# Mutating a helical minibinder against a DUF4440 protein

The target is a DUF4440 domain-containing protein from Rhodobacterales, and the sequence used may represent one domain of it.

Target sequence: MTLDLQEFADEVVDAIRREDVDAYLSLMAVPYQIVTATESRTIEKMEGLADHFATYCKGLRQLGFEDLSHKMISTTLLGPDLAVGIYQTDLYRDDHLYVAPFRSVVTVRRGEDLKWRAVASAHTINHADWTGRMDAVSGSTNI

The binder was a 78-residue, three-helix minibinder.

Starting binder sequence: SPEEQARIQQELNNGLFALVGAKIKAEDSSGEEREEAEERARELIVRLYALLERLEESGADPEQVERFREVVEYVIEN

Predicted starting complex, target first:
């Protein structure tokens, strides 16, 4: 199956818009690695990813977002079953950017079922405090 | 400079997400954990306003500064 990372990113956005945890989990695999400037951690089970998703959706509501987009900046197929994308997240209210755009990296892998799933991400936002049940390690430094 | 503005905006983004996280943790906690989350939220609010002032001083577009201020105030109130 041919990988389209922009289409993958759009499916993630659609799951977030609908707060559809099952759609989100269908795009992900465990163990899942999350990296920021200050920490890295592994989510070992789908339950942890579901909790991560729920907290992220709640956080977006508290920011007052109305819509979001993921725009691929670059994509690189590293081999037949592994790819990396750099993407930008835009958050909108009233059709205007609500916060400064921010960048992330996603690593996707094709499983034996030929489906592409995310296995890792890295973010320029240190959002560990609100994105799941993982211990917050942002320390006092990332504000 | 453009580099300084981008850095301040990154700090604002990080502070906003941390403030949302502190507010969520306060809602989900009680006792000492809740008090700690509420104190962190107050500290973050002070820092966010300081960052907005720095962004203005850096020469950023006044309309963009105002939009960041609106987000900060929305998060504080909700």
């Amino acid at each position: 199956m041919t990988l389209d990372l922009q289409e993958f990113a759009d499916e993630v956005v659609d799951a977030i818009r609908r707060e559809d945890v099952d759609a989100y989990l269908s795009l992900m695999a465990v163990p899942y690695q999350i990296v920021t400037a200050t920490e890295s951690r592994t989510i070992e089970k789908m339950e942890g990813l579901a909790d991560h998703f729920a907290t992220y959706c709640k956080g977006l509501r508290q920011l007052g977002f109305e819509d979001l987009s993921h725009k691929m900046i670059s994509t690189t197929l590293l081999g037949p079953d592994l790819a990396v994308g750099i993407y930008q997240t835009d958050l909108y209210r009233d059709d205007h950017l609500y916060v400064a755009p921010f960048r992330s990296v996603v690593t996707v892998r094709r499983g034996e079922d030929l489906k592409w799933r995310a296995v890792a991400s890295a973010h320029t936002i240190n959002h560990a405090d609100w994105t799941g049940r993982m211990d917050a390690v942002s320390g006092s430094t990332n504000i | 400079s453009p580099e300084e503005q981008a850095r301040i905006q990154q700090e604002l983004n990080n502070g906003l997400f941390a403030l949302v996280g502190a507010k969520i943790k306060a809602e989900d906690s009680s006792g000492e954990e809740r008090e700690e989350a509420e104190e962190r939220a107050r500290e973050l609010i002070v820092r966010l306003y300081a960052l907005l002032e720095r962004l203005e001083e850096s020469g950023a577009d006044p309309e963009q500064v105002e939009r960041f201020r609106e987000v900060v105030e929305y998060v504080i109130e909700n």

The site on the target comprised a helix carrying Lys58, Gln62 and Leu63, strand residues Arg93 and Phe102, and loops around Tyr98 and Trp130. The binder met it mainly with helices 1 and 3. Nothing here was measured: all structures and outcomes were computed predictions.

Each variant was compared with the parent sequence, meaning the best design up to that point. Mutated positions always belong to the binder.

## Val71 to Thr

Introducing Val71 to Thr left predicted affinity about the same. In helix 3, valine had rested against target Tyr98. Threonine, similar in shape but bearing a hydroxyl, kept that contact and added a hydrogen bond to the Tyr98 backbone. The cost of removing water from the hydroxyl may have offset the bond. The parent was retained.

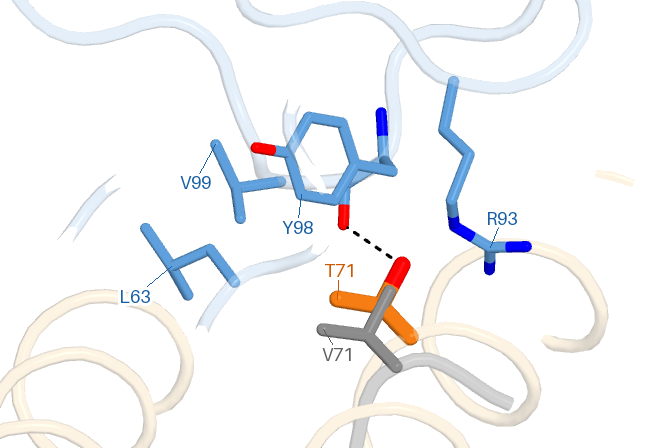
Val71 to Thr near target Tyr98, with the old side chain gray, the new one orange and target residues blue. These views use one predicted model apiece and draw its polar contacts as dashes; the description keeps to bonds found in a majority of the models.

## Gln9 to Glu, Phe68 to Tyr, Val71 to Thr and Tyr74 to Ile

For this variant, predicted affinity rose, and it became the parent sequence. In helix 1, Glu9 settled against target Ala100, which glutamine had only grazed. In helix 3, Tyr68 extended phenylalanine's contact with Ala100 to target Tyr98 and Val99, while Thr71 again bonded to the Tyr98 backbone. The smaller Ile74 kept target Arg93 but gave up Leu63 and Gly64.

Elsewhere, binder Gln64 and Arg67 gained hydrogen bonds to the target's His96–Leu97 loop segment, and binder Asp28 lost its salt bridge to target Lys58. Helix 3 may have fitted the loop better, but no single mutation could be credited.

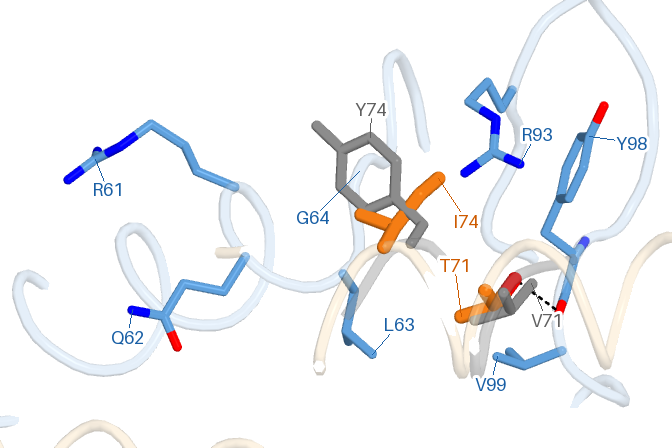
Tyr74 to Ile and Val71 to Thr, with target Leu63, Gly64, Arg93 and Tyr98.

## Gln10 to Asn, Phe17 to Ser, Asp28 to Glu and Val75 to Ile

The model suggested that these mutations greatly weakened binding, so they were discarded. The shorter Asn10 lost glutamine's hydrogen bond to the target Thr124 backbone. Phe17, in helix 1, had nestled among target Leu63, Phe102, Ile125 and Trp130; serine reached only Trp130, forming hydrogen bonds there. Glu28 restored the salt bridge to Lys58, and Ile75 touched Leu63 as valine had. Emptying a hydrophobic pocket was the likeliest cause, though it was not tested alone.

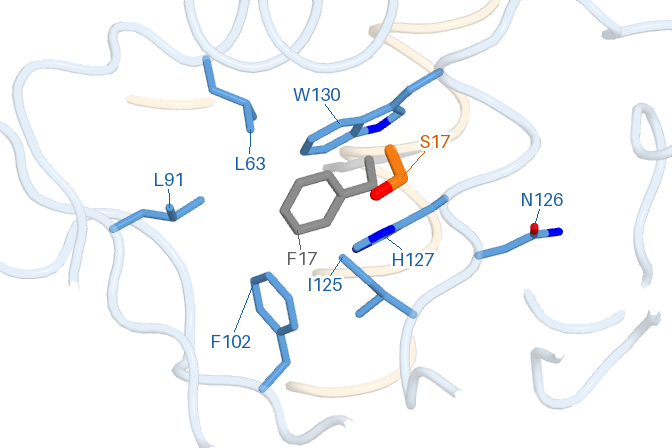
Phe17 to Ser among target Leu63, Phe102, Ile125 and Trp130.

## Asp28 to Met, Arg67 to Glu, Glu70 to Arg and Val75 to Pro

Introducing these mutations decreased predicted affinity, and the parent stood. Met28 lost aspartate's faint contact with target Lys58. In helix 3, Glu67 gave up arginine's hydrogen bond to target His96 and only brushed Tyr98, while Arg70 brought a positive charge close to target Arg93. Pro75 lost valine's contact with Leu63, and proline also tends to disrupt helices. Any of these could have contributed.

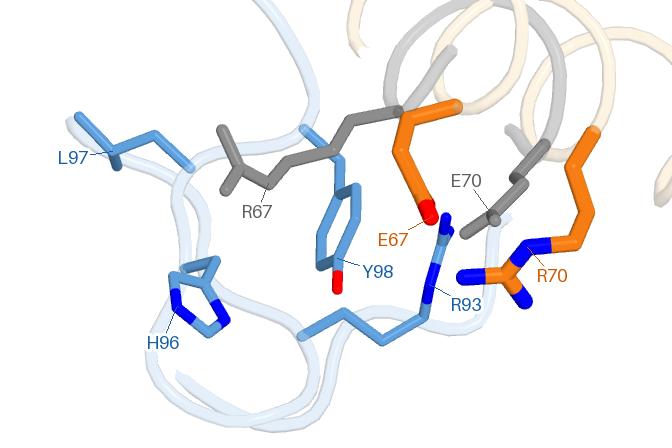
Arg67 to Glu and Glu70 to Arg, beside target Arg93, His96 and Tyr98.

## Asn14 to Ala, Ile24 to Glu, Lys25 to Tyr and Asp28 to Glu

For this helix 1 variant, predicted affinity fell sharply, and it was dropped. In the parent, Asn14 had bonded to the target Asn126 backbone, Ile24 and Lys25 had leaned on target Lys58 and Arg133 respectively, and Asp28 had grazed Lys58. Alanine cannot make that side-chain bond, and glutamate is a poor substitute for isoleucine's nonpolar surface. However, the model could not place this binder reliably, so its new contacts were unknown.

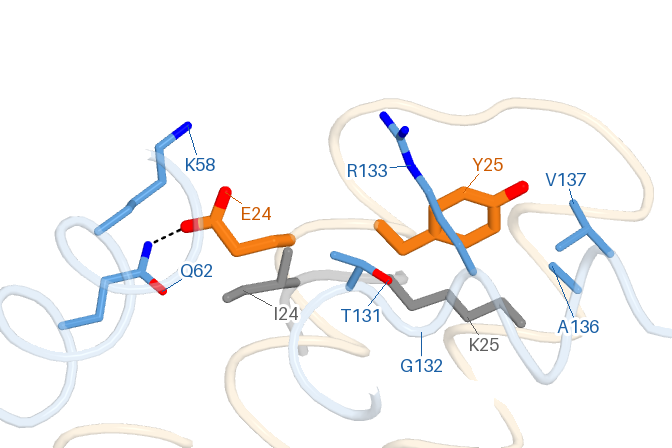
Ile24 to Glu and Lys25 to Tyr, with target Lys58, Gln62 and Arg133.

## Asn13 to Tyr, Phe17 to Leu, Arg67 to Gln and Val75 to Ile

These mutations were expected to weaken binding severely and were not kept. They replaced Asn13's hydrogen bond partner for the target Ala100 backbone, Phe17's pocket-filling ring, Arg67's contacts with target His96 and Tyr98, and the valine beside Leu63. Tyrosine might have been too bulky or leucine too small, but with no trustworthy arrangement of the complex, the cause remained open.

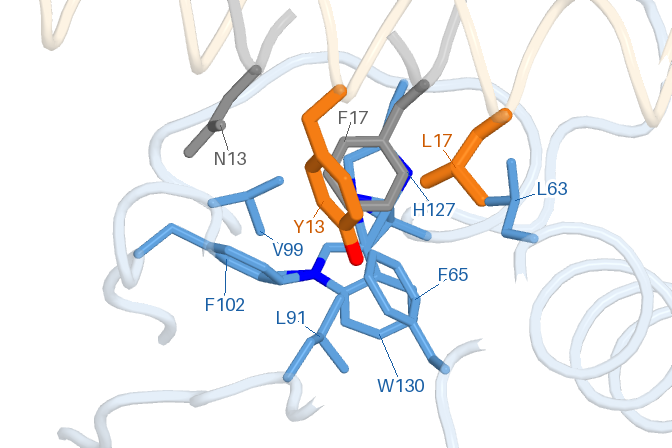
Asn13 to Tyr and Phe17 to Leu, near target Leu63, Val99, Phe102 and Trp130.

## Ala18 to Ser

Introducing Ala18 to Ser left predicted affinity essentially unchanged. Alanine, in helix 1, had only skimmed target Asp129, whereas serine's hydroxyl bonded to both Asp129 and Asn126. Binder Asn14 meanwhile lost its bond to the Asn126 backbone, so polar contacts may simply have been traded. Alanine stayed.

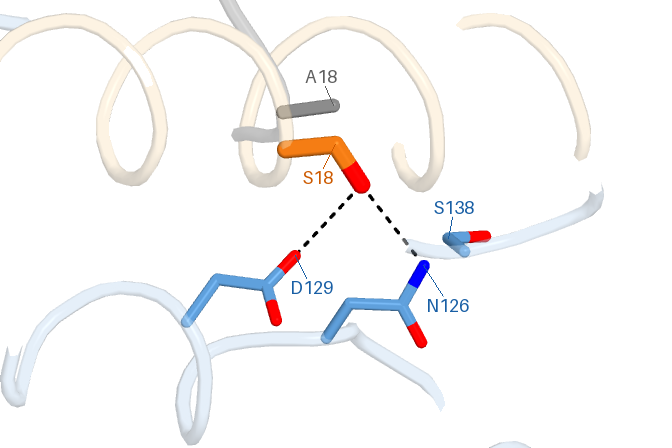
Ala18 to Ser beside target Asn126 and Asp129.

## Val75 to Ala

For the Val75 to Ala variant, predicted affinity rose, making it the parent sequence. Valine had pressed against target Leu63 near the end of helix 3, while alanine only brushed Leu63 and Gln62. Binder Ile74 now reached Leu63 and Tyr68 bonded to the target Ala100 backbone, although Gln64 and Arg67 lost their hydrogen bonds to the loop. A small, helix-favoring residue may have let its neighbors settle more closely.

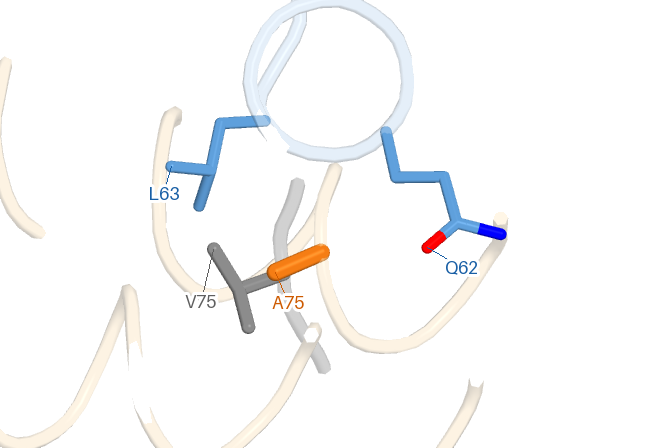
Val75 to Ala next to target Gln62 and Leu63.

## Asn78 to Met

The prediction was that Asn78 to Met weakened binding, and it was rejected. The binder's C-terminal asparagine had both touched target Gln62 and bonded to its backbone. Methionine kept only the touch. The binder also shifted, with Leu16 and Phe17 losing target Leu63 and Val20 losing Gln62. The amide had probably helped hold the binder against this helix.

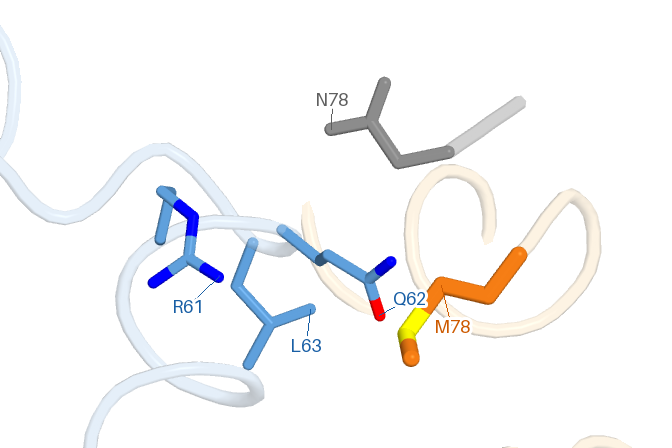
Asn78 to Met beside target Arg61, Gln62 and Leu63.

## Gly21 to Tyr

Introducing Gly21 to Tyr increased predicted affinity, and this variant became the parent sequence. Glycine, lacking a side chain, had scarcely met target Trp130 and Gly132. Tyrosine reached from helix 1 to lie against target Thr55, Asp129 and Trp130, and binder Phe17 gained contact with target Leu60. The ring probably filled unused space, and replacing flexible glycine may also have steadied the helix.

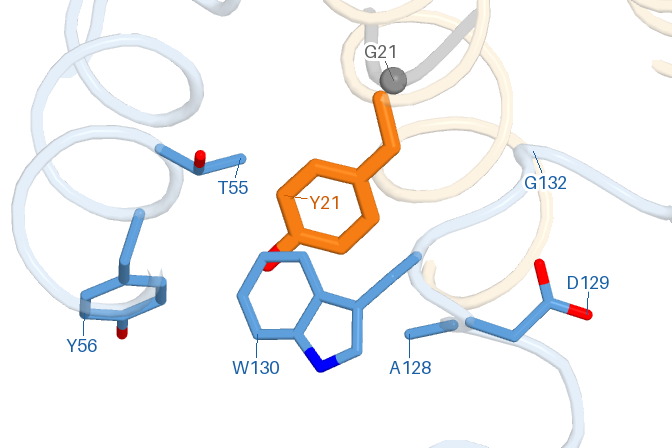
Gly21 to Tyr among target Thr55, Asp129 and Trp130.

## Val72 to Leu

For the Val72 to Leu variant, predicted affinity stayed level. Neither side chain made lasting contact with the target from this helix 3 position, consistent with a tolerated hydrophobic swap. Binder Asn13 gained contact with target Ile125 without evident benefit, and the parent was kept.

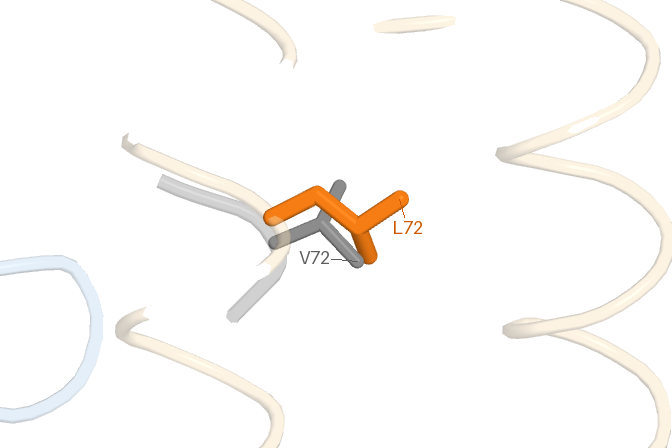
Val72 to Leu, with no target residue close enough to draw.

## Arg67 to Glu

On its own, Arg67 to Glu was predicted to weaken binding greatly, so arginine remained. Both side chains lay against target Tyr98, and the contacts did not explain the loss. One possibility is that a positive charge suited the aromatic ring and its surroundings better. That would fit the earlier Glu67 and Gln67 variants, although both carried other mutations.

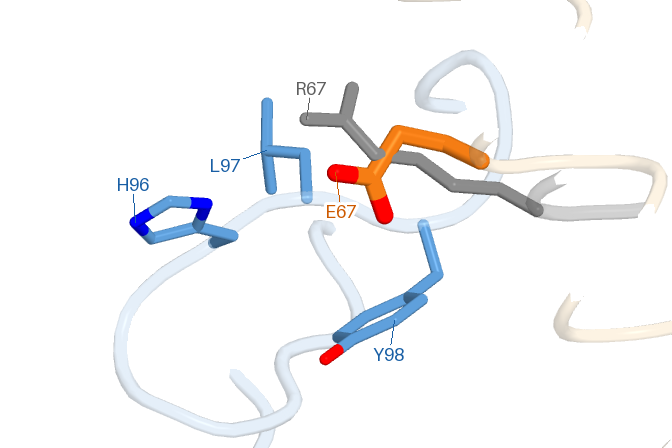
Arg67 to Glu near target His96, Leu97 and Tyr98.

## Ala18 to Lys

Introducing Ala18 to Lys made little difference to predicted affinity, and it was not adopted. Alanine had no persistent target contact in this parent, while lysine reached target Asn126. Together with the serine result, this suggested a tolerant position where extra contact earned little.

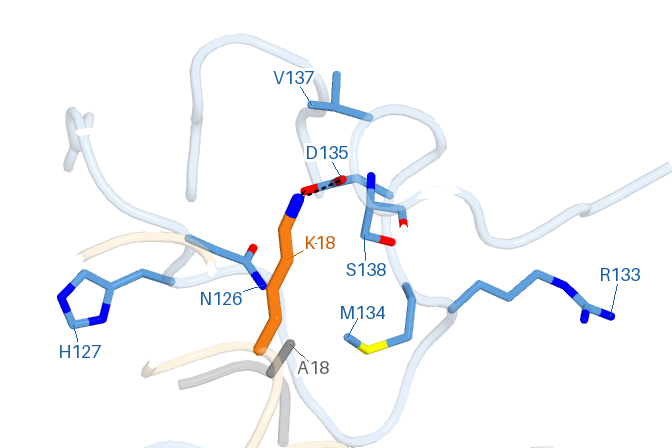
Ala18 to Lys near target Asn126, His127 and Asp135.

## Glu70 to Gln

For the Glu70 to Gln variant, predicted affinity held steady, leaving the parent in place. Glutamate had formed a salt bridge with target Arg93; neutral glutamine lay against Tyr98 instead. Either the bridge was worth little, as is common near solvent, or the new contact compensated.

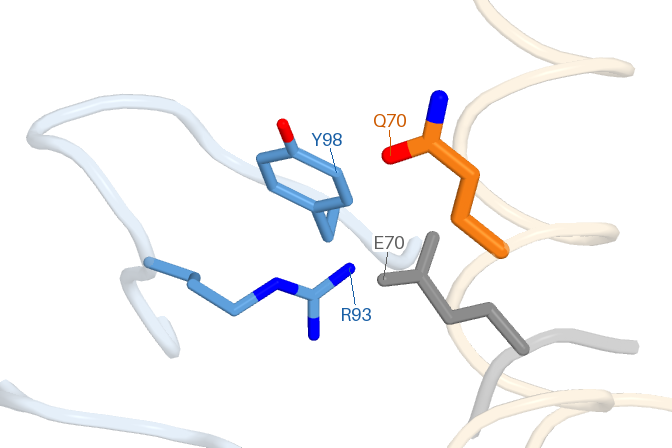
Glu70 to Gln with target Arg93 and Tyr98.

## Arg7 to Lys, Glu11 to Arg, Phe17 to His and Tyr21 to Lys

The model indicated that these helix 1 mutations weakened binding drastically, and they were discarded. Positions 7 and 11 made no stable target contact before or after. Phe17 had been enclosed by target Tyr56, Leu60, Leu63, Leu91, Phe102 and Ile125, but the more polar histidine met His127 instead. Lys21 abandoned tyrosine's partners and only skimmed the target's tail, around Met134 to Ser140. The binder shifted, plausibly because both aromatic anchors had been replaced.

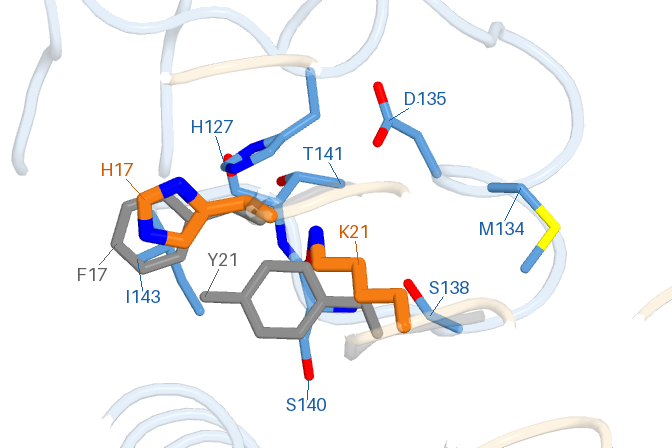
Phe17 to His and Tyr21 to Lys, with target His127, Met134, Asp135 and Ser138.

## Arg54 to Tyr

Introducing Arg54 to Tyr decreased predicted affinity steeply, and it was set aside. Neither residue engaged the target from helix 2. Even so, binder Phe17 lost target Leu60 and Leu91, and Tyr68 lost its bond to the Ala100 backbone, while helix 3 gained contacts around target His96 to Tyr98. An indirect effect on the helical bundle was possible, but the cause was unclear.

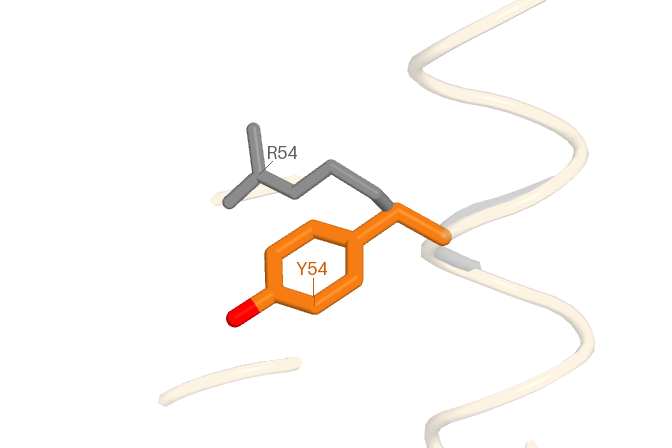
Arg54 to Tyr, with the old binder overlaid on the new pose and no target residue close enough to draw.

## The final design

The best design was the Gly21 to Tyr variant, which also carried Gln9 to Glu, Phe68 to Tyr, Val71 to Thr, Tyr74 to Ile and Val75 to Ala. Its predicted binding was far better than that of the starting design, and its interface was modelled with confidence.

Final binder sequence: SPEEQARIEQELNNGLFALVYAKIKAEDSSGEEREEAEERARELIVRLYALLERLEESGADPEQVERYRETVEIAIEN

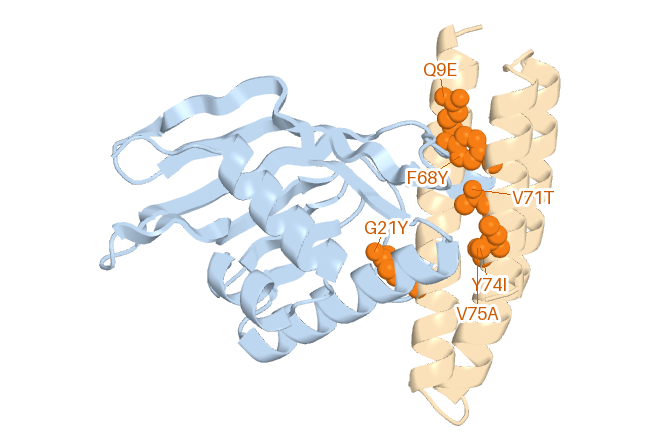
The whole final complex, with the target pale blue, the binder pale orange and side chains that differ from the start as orange spheres.

## What this target wants from a binder

The predictions favored two aromatic residues on binder helix 1: Phe17 in the hydrophobic pocket around target Leu63 and Phe102, and Tyr21 against target Thr55 and Trp130. Nonpolar Leu16, Val20 and Ile24 covered the target helix. The amides of binder Gln10, Asn13, Asn14 and Asn78 bonded to the target backbone, though only Asn78 was tested alone.

On helix 3, the predictions favored arginine at 67 beside target Tyr98 and a small alanine at 75, with Tyr68, Thr71 and Ile74 supported only as part of a group with Glu9. Positions 18, 70 and 72 tolerated the single substitutions tried.

The predictions disfavored glutamate at 67, methionine at 78 and tyrosine at 54, even though that last position lay off the interface. Every variant that replaced Phe17 also fared much worse, always alongside other mutations. Overall, filling space beside the pocket and trimming bulk at 75 did more for predicted affinity than adding isolated hydrogen bonds.